# Nanobody substitutions against a Colletotrichum CENP-V/GFA domain

The target was a CENP-V/GFA domain-containing protein from Colletotrichum.

Target sequence: MSDTLACQTLINGSCLCGAVKYTIAGGYALTVLCHCNSCRKFTGSSFGANSLVDRAADLTGLVVNQNLTVHDLESKISVYTASTAESGTSLARSFCSACGSSLFVANNALPNQVAVTSGSMDNVQGGHDADNDKMWKPKLEFFCKRKATWLATEGTVQRDSM

Starting nanobody, numbered sequentially along the chain: QVQLQESGGGSVQAGGSLKLSCAASGRTSSISTMGWFRQAPGQDREFVATILIFGVTDYADSVKGRFTISRDNAKNTGYLQMNSLKPEDTAVYYCAASPGLLGRGEEYYQYWGQGTQVTVSS

Backbone model:
Amino acid sequence: MSDTLACQTLINGSCLCGAVKYTIAGGYALTVLCHCNSCRKFTGSSFGANSLVDRAADLTGLVVNQNLTVHDLESKISVYTASTAESGTSLARSFCSACGSSLFVANNALPNQVAVTSGSMDNVQGGHDADNDKMWKPKLEFFCKRKATWLATEGTVQRDSM
Amino acid sequence: QVQLQESGGGSVQAGGSLKLSCAASGRTSSISTMGWFRQAPGQDREFVATILIFGVTDYADSVKGRFTISRDNAKNTGYLQMNSLKPEDTAVYYCAASPGLLGRGEEYYQYWGQGTQVTVSS
Repeated sequence: MSDTLACQTLINGSCLCGAVKYTIAGGYALTVLCHCNSCRKFTGSSFGANSLVDRAADLTGLVVNQNLTVHDLESKISVYTASTAESGTSLARSFCSACGSSLFVANNALPNQVAVTSGSMDNVQGGHDADNDKMWKPKLEFFCKRKATWLATEGTVQRDSM
Repeated sequence: QVQLQESGGGSVQAGGSLKLSCAASGRTSSISTMGWFRQAPGQDREFVATILIFGVTDYADSVKGRFTISRDNAKNTGYLQMNSLKPEDTAVYYCAASPGLLGRGEEYYQYWGQGTQVTVSS
């Protein structure tokens, strides 16, 4: 009953230069830390921080799902795709070609979700600072055997794999 | 197509415990999230708990601290451990499943079991 009344939360996001903007609709984005090497390289950080968002379509320049809408009027999104022939797994990593901001990761092993880099998320639309903090706070960590020994996190489900 | 079958319902006295199970069959690779809902006579169906394939959980405030949701992904089975039961927990409990992330609304879940009765007497 009550959850049908609170369904239209929006999250705004953008790349550093502002050429790519997006919105996430829906009541929940699941924020995840990933300690794998590929996420470290994609973000240039000791770990990746992504928010998983439900969708049914890929992000190669156009958004076709209900929950993520992307505005790339200057066509600045570039995509790097990595695949393995053995598993058929394919990851598409989207970034702004003008400023280099890492934006999206699509994994065909999770076809109903897309990952949005948490650092590119700007704010909960109409929200307060506490609402933004909830948006960024992780609940899940992948590849924790690779987690830096100096890094402590609270309140996450920790996994050794994805 | 996914089929869900609940079990473990029954009658207990207030303060007692029950554990519900939900066995999934069919195209179980379509399941990312499993949830439990309940419906008391004359009431709307309400959210109880949900669990993601990765182990992240969410609970209705009315059951936090008393109920624990879990799942065994190898068996495609979800569980709801219900402790410190109260008469107001009396309801038909439904297992639900979704290919998406955690959600509290019924509309988020595409697959539903037939339900199992839980009765808690004073």

All structures and binding effects described here were computed, not measured.

## 1. Position 100

Changing glycine 100 to proline in the binder's CDR3 made predicted binding much weaker. Gly100 had only grazed target Asp54 and Gln113, yet the variant could not be placed reliably on the target. Proline restricts the backbone and may have prevented a loop shape open to glycine. The starting design remained the template.

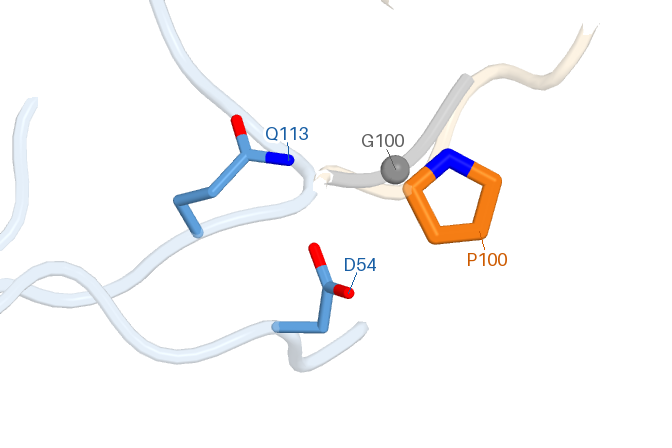
Glycine 100 to proline, overlaid on the template's pose near target Asp54 and Gln113, with the old side chain gray, the new one orange and target residues blue. Dashes in these pictures mark polar contacts in a single prediction; some don't hold up in repeat predictions, and the text doesn't count them.

## 2. Position 53

With isoleucine 53 changed to glutamine in CDR2, predicted affinity rose. Ile53 had lightly touched target Arg159, while Gln53 brushed both Arg159 and Leu110 in a shifted pose. Such marginal contacts did not explain the gain. This variant became the template.

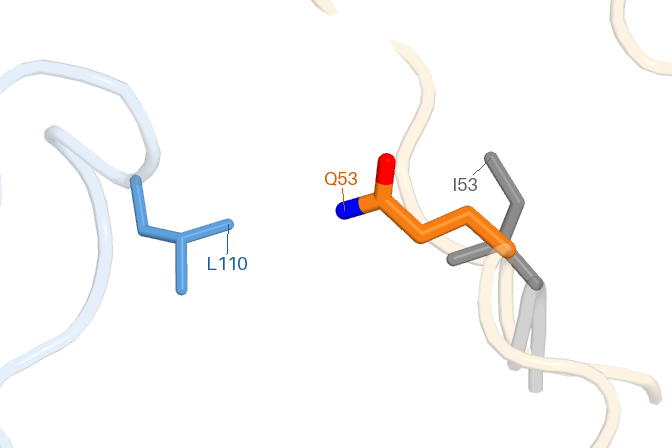
Isoleucine 53 to glutamine, beside target Leu110.

## 3. Positions 54, 102 and 108

Together, phenylalanine 54 to threonine, leucine 102 to isoleucine and tyrosine 108 to aspartate lowered predicted affinity sharply. Binder Phe54 had nestled against target Leu110, Leu140, Phe142, Arg159 and Met162. Leu102 had rested on target Tyr28, and Tyr108 had skimmed target Gly27 and Asn65. No dependable pose emerged. Losing the ring at 54 was a plausible cause, but the substitutions were not separated, and none was kept.

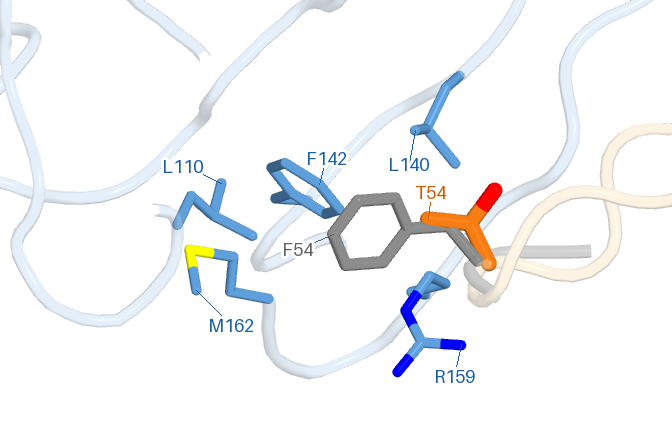
Phenylalanine 54 to threonine, overlaid on the template's pose among target Leu110, Leu140, Phe142, Arg159 and Met162.

## 4. Positions 103, 104 and 105

Glycine 103 to arginine, arginine 104 to phenylalanine and glycine 105 to lysine gave stronger predicted binding. None of these CDR3 positions had made a lasting target contact, and 104 and 105 still made none. Arg103, however, hydrogen-bonded to the backbone of target Ala29, despite lying near the likewise positive target Lys139.

As the pose shifted, binder Leu52 met target Leu30, binder Asp58 formed a salt bridge with target Lys139, and binder Leu102 gained a backbone hydrogen bond to target Asp54. Binder Val56 left target Leu30, and Leu101 stopped packing against target Val53 and Asp54. The gain belonged to the substitutions as a group, and all three entered the template.

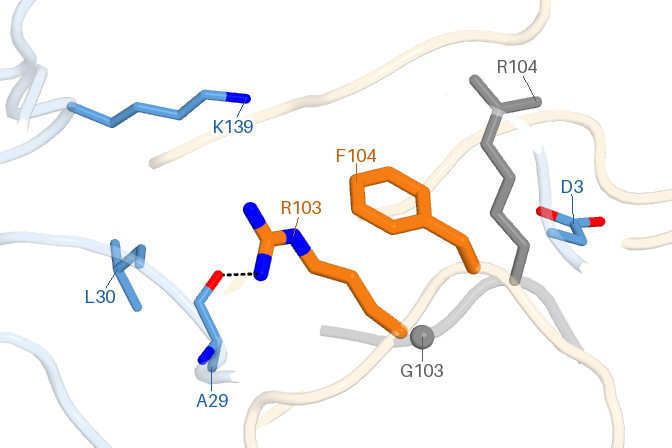
Glycine 103 to arginine and arginine 104 to phenylalanine, with target Asp3, Ala29, Leu30 and Lys139.

## 5. Position 100

Predicted affinity fell steeply on changing glycine 100 to serine. Ser100 hydrogen-bonded to target Asp54, which glycine had only grazed, and binder Phe104 reached target Asp3. However, binder Leu101 lost target Leu30, and Leu102 lost both its packing and its backbone bond with target Asp54. Even a small side chain apparently disturbed the loop at a cost greater than its new bond repaid. The template kept glycine.

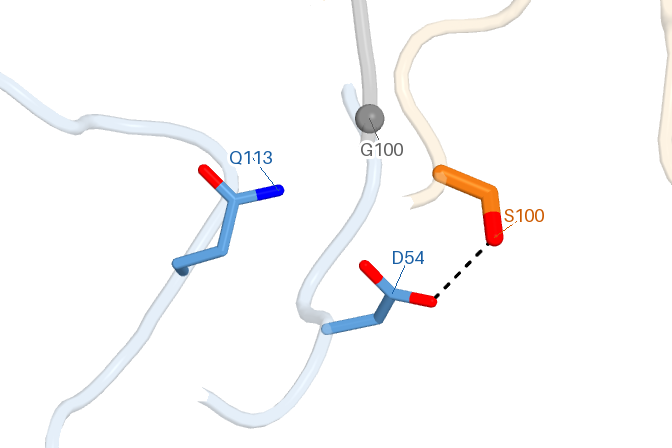
Glycine 100 to serine, near target Asp54 and Gln113.

## 6. Positions 99, 100 and 105

A variant combining proline 99 to glycine, glycine 100 to aspartate and lysine 105 to arginine had far weaker predicted binding. Binder Pro99 had lightly touched target Asn112 and Gln113, Gly100 had bordered target Asp54 and Gln113, and Lys105 had lacked a steady partner. The variant found no reliable pose and was dropped. Aspartate may have distorted the loop or repelled target Asp54, though its effect was not isolated.

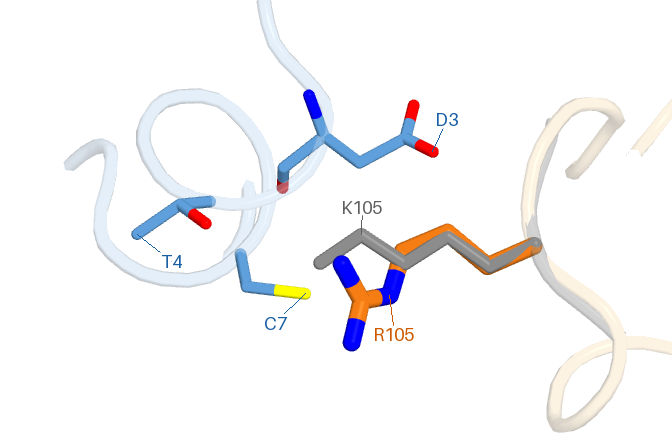
Lysine 105 to arginine, overlaid on the template's pose near target Asp3, Thr4 and Cys7.

## 7. Position 54

Changing phenylalanine 54 to leucine weakened predicted binding. Binder Leu54 still lay against target Leu140, Phe142 and Arg159 but no longer reached Leu110. A smaller aliphatic side chain probably covered this largely hydrophobic patch less fully than the flat ring, which stayed in the template.

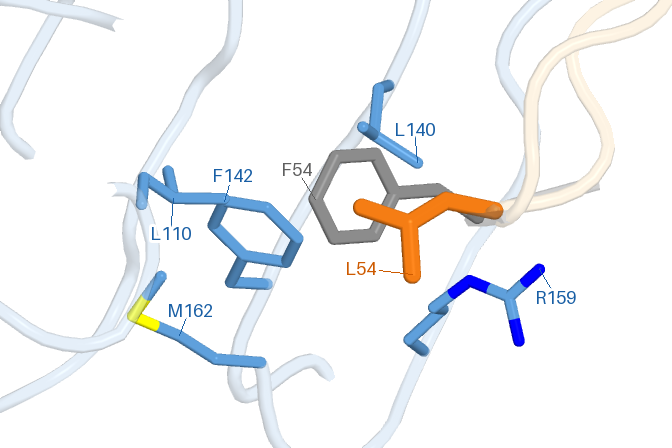
Phenylalanine 54 to leucine, among target Leu110, Leu140, Phe142, Arg159 and Met162.

## 8. Position 103

Arginine 103 to glutamine caused a large fall in predicted affinity. Gln103 removed the like-charge pairing with target Lys139 but also lost the bond to the target Ala29 backbone. In the altered pose, binder Pro99 met target Val64 and binder Gln110 bonded to the target Val63 backbone, while Leu101 and Leu102 lost their packing on target Leu30 and Asp54, respectively. Arginine's long hydrogen-bond donor seemed to help seat the loop, and it was retained.

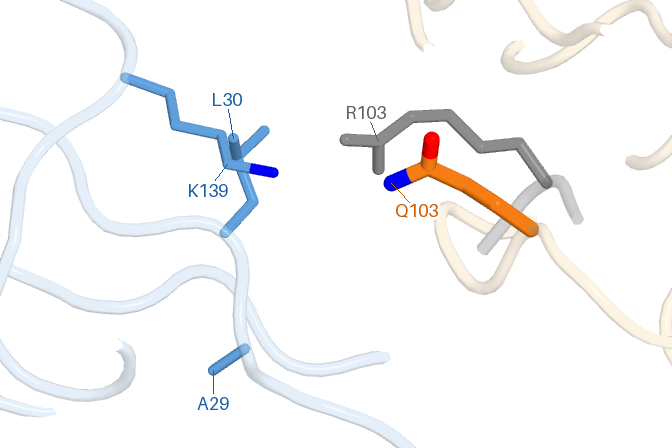
Arginine 103 to glutamine, with target Ala29, Leu30 and Lys139.

## 9. Position 102

Predicted binding was much weaker after leucine 102 was changed to alanine. Leu102 had packed against target Ala29 and Asp54 and made a backbone bond to the latter, whereas Ala102 held no steady contact. The binder moved, bringing Val56 onto target Leu30 and Leu101 onto target Asp54, but parting Leu101 from Leu30 and breaking Arg103's bond to Ala29. Leucine's bulk probably braced its neighbors, and the template was unchanged.

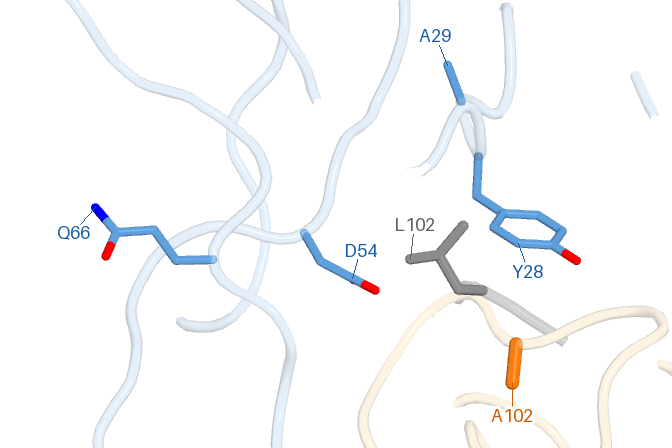
Leucine 102 to alanine, with target Tyr28, Ala29, Asp54 and Gln66.

## 10. Position 102

Leucine 102 to glutamate lowered predicted affinity. Glu102 preserved the backbone bond to target Asp54 and added a hydrogen bond to target Asn67, but gave up leucine's packing and brought a negative charge close to Asp54. Binder Val56 also replaced Leu101 against target Leu30. The longer side chain may explain why glutamate cost less than alanine, but leucine was kept.

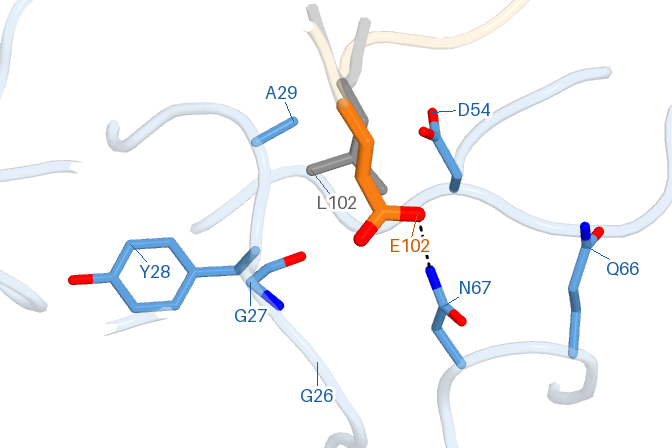
Leucine 102 to glutamate, with target Gly26, Gly27, Tyr28, Ala29, Asp54, Gln66 and Asn67.

## 11. Position 58

When aspartate 58 was changed to isoleucine in CDR2, predicted affinity dropped greatly. The salt bridge to target Lys139 vanished, and Ile58 found no partner. In the new pose, binder Phe54 met target Leu52, Phe104 met target Asp3, and Arg103 traded its Ala29 bond for a salt bridge with target Asp54, from which binder Leu102 detached. The original charge pair apparently helped orient the whole binder, and Asp58 remained.

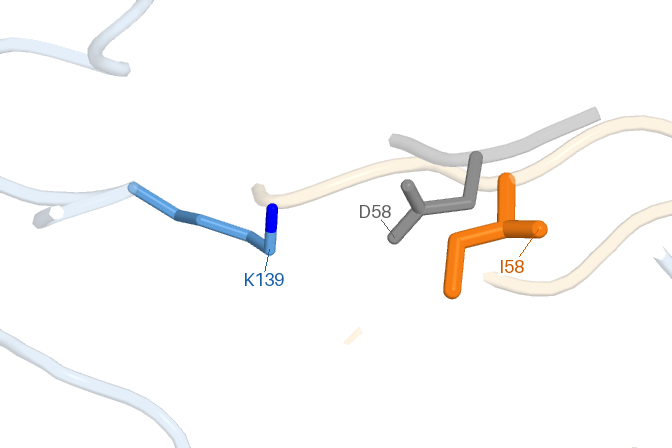
Aspartate 58 to isoleucine, beside target Lys139.

## 12. Position 52

Leucine 52 to isoleucine in CDR2 strengthened predicted binding. Both side chains rested against target Leu30, so the contacts did not account for the difference. Isoleucine's branching nearer the backbone may have given a better fit. This variant became the template.

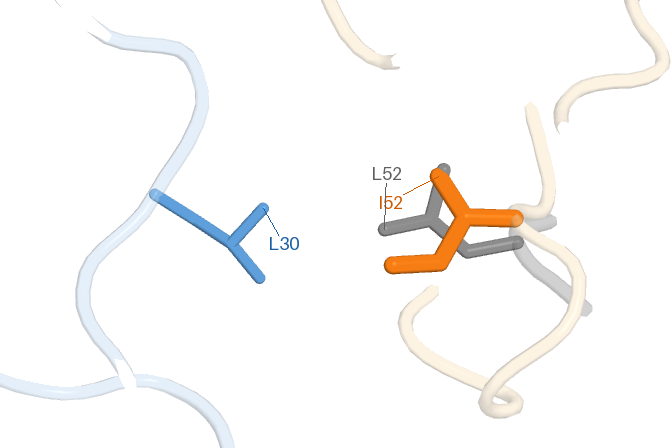
Leucine 52 to isoleucine, against target Leu30.

## 13. Positions 54, 100 and 103

Far weaker predicted binding followed phenylalanine 54 to glutamine, glycine 100 to alanine and arginine 103 to tyrosine. The variant lacked the ring that had covered the patch around target Leu140, the glycine beside target Asp54, and the arginine bonded to target Ala29. It had no trustworthy pose and was discarded. Each position had been sensitive on its own, so no single substitution could be blamed.

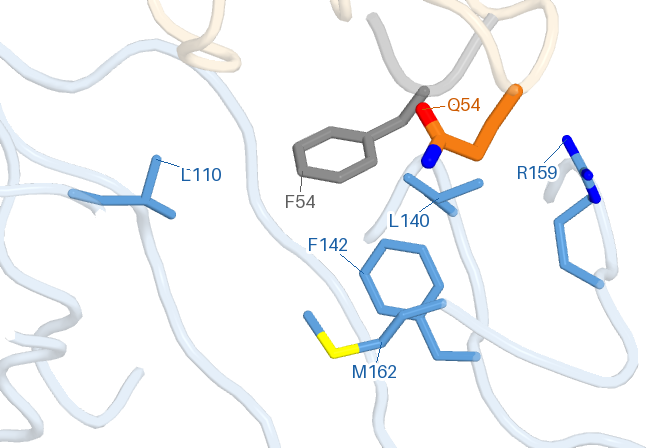
Phenylalanine 54 to glutamine, among target Leu110, Leu140, Phe142, Arg159 and Met162.

## 14. Position 104

Changing phenylalanine 104 to arginine, the starting residue, reduced predicted affinity sharply. The pose shifted, but neither side chain touched the target consistently, leaving the loss unexplained by contacts. Phenylalanine may have supported the loop's shape, or arginine may have crowded positive charge between binder Arg103 and Lys105. The template kept Phe104.

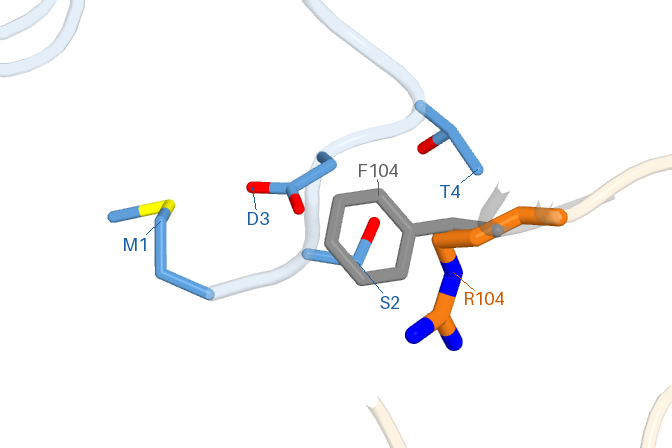
Phenylalanine 104 to arginine, with target Met1, Ser2, Asp3 and Thr4.

## 15. Positions 32, 52 and 55

Predicted affinity fell far with serine 32 to glycine, isoleucine 52 to tyrosine and glycine 55 to alanine. Binder position 32, in CDR1, still made no steady contact, and 55 still only brushed target Val157. Tyr52 stayed on target Leu30 and added a hydrogen bond to target Gln113.

The pose changed, however. Binder Leu101 gained packing on target Val53 and Asp54, and Arg103 paired with that aspartate, but Leu102 lost its hold on target Ala29 and Asp54. Tyrosine's bulk may have displaced CDR3, although the other substitutions could have contributed. None was adopted.

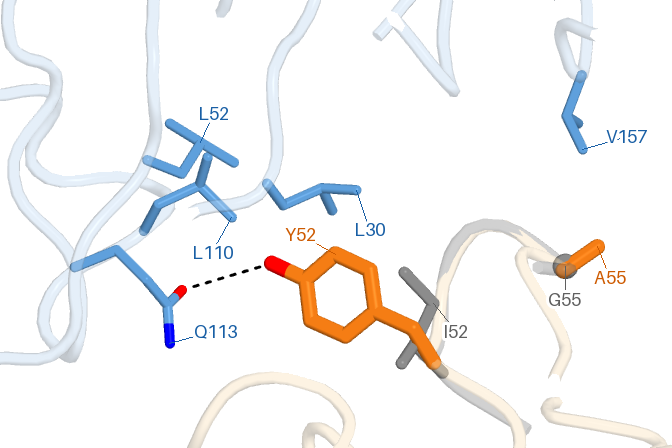
Isoleucine 52 to tyrosine and glycine 55 to alanine, with target Leu30, Leu52, Leu110, Gln113 and Val157.

## 16. Position 101

Leucine 101 to phenylalanine made predicted binding weaker. Like leucine, Phe101 packed against target Leu30, Leu52 and Gln113 and kept the backbone bond to target Asp54, while binder Gln110 gained contact with target Leu62. No lost contact explained the result, though the rigid ring may have fitted less well. Leucine stayed.

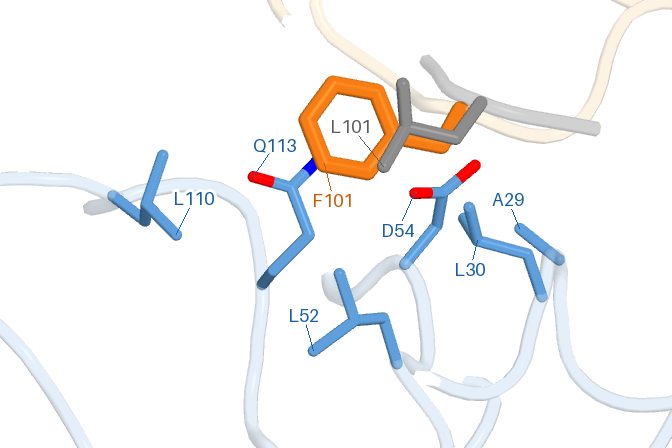
Leucine 101 to phenylalanine, with target Ala29, Leu30, Leu52, Asp54, Leu110 and Gln113.

## The final design

Variant 12 was the best overall, carrying Ile52, Gln53, Arg103, Phe104 and Lys105. Its interface was modelled with confidence, and its predicted binding was far stronger than the starting design's.

Final sequence: QVQLQESGGGSVQAGGSLKLSCAASGRTSSISTMGWFRQAPGQDREFVATIIQFGVTDYADSVKGRFTISRDNAKNTGYLQMNSLKPEDTAVYYCAASPGLLRFKEEYYQYWGQGTQVTVSS

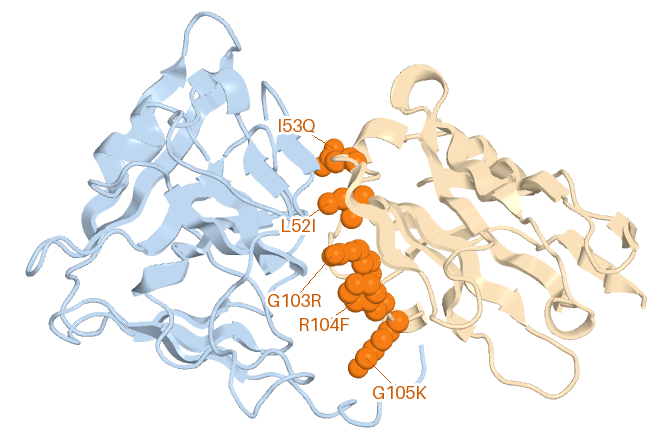
The final complex, with the target pale blue, the binder pale orange and side chains that differ from the start as orange spheres.

## What this target wanted from a binder

In CDR2, the predictions favored an aromatic ring at 54 across target Leu110, Leu140, Phe142, Arg159 and Met162, isoleucine at 52 against target Leu30, and a negative charge at 58 opposite target Lys139. Binder Val56 packed against target Lys139, Leu140 and Val157, but was never varied.

In CDR3, they favored glycine at 100, followed by leucines at 101 and 102 that supplied both hydrophobic packing and backbone bonds to target Asp54. Arginine at 103 reached the target Ala29 backbone. Binder Gln53 and Phe104 were also preferred despite little or no direct contact, while Lys105 was never assessed alone.

The predictions argued against replacing Gly100, shrinking the side chain at 54 or 102, enlarging that at 101, placing an acid beside target Asp54, or giving up Asp58 or Arg103. New hydrogen bonds did not compensate when the binder's Leu101 and Leu102 lost their packing.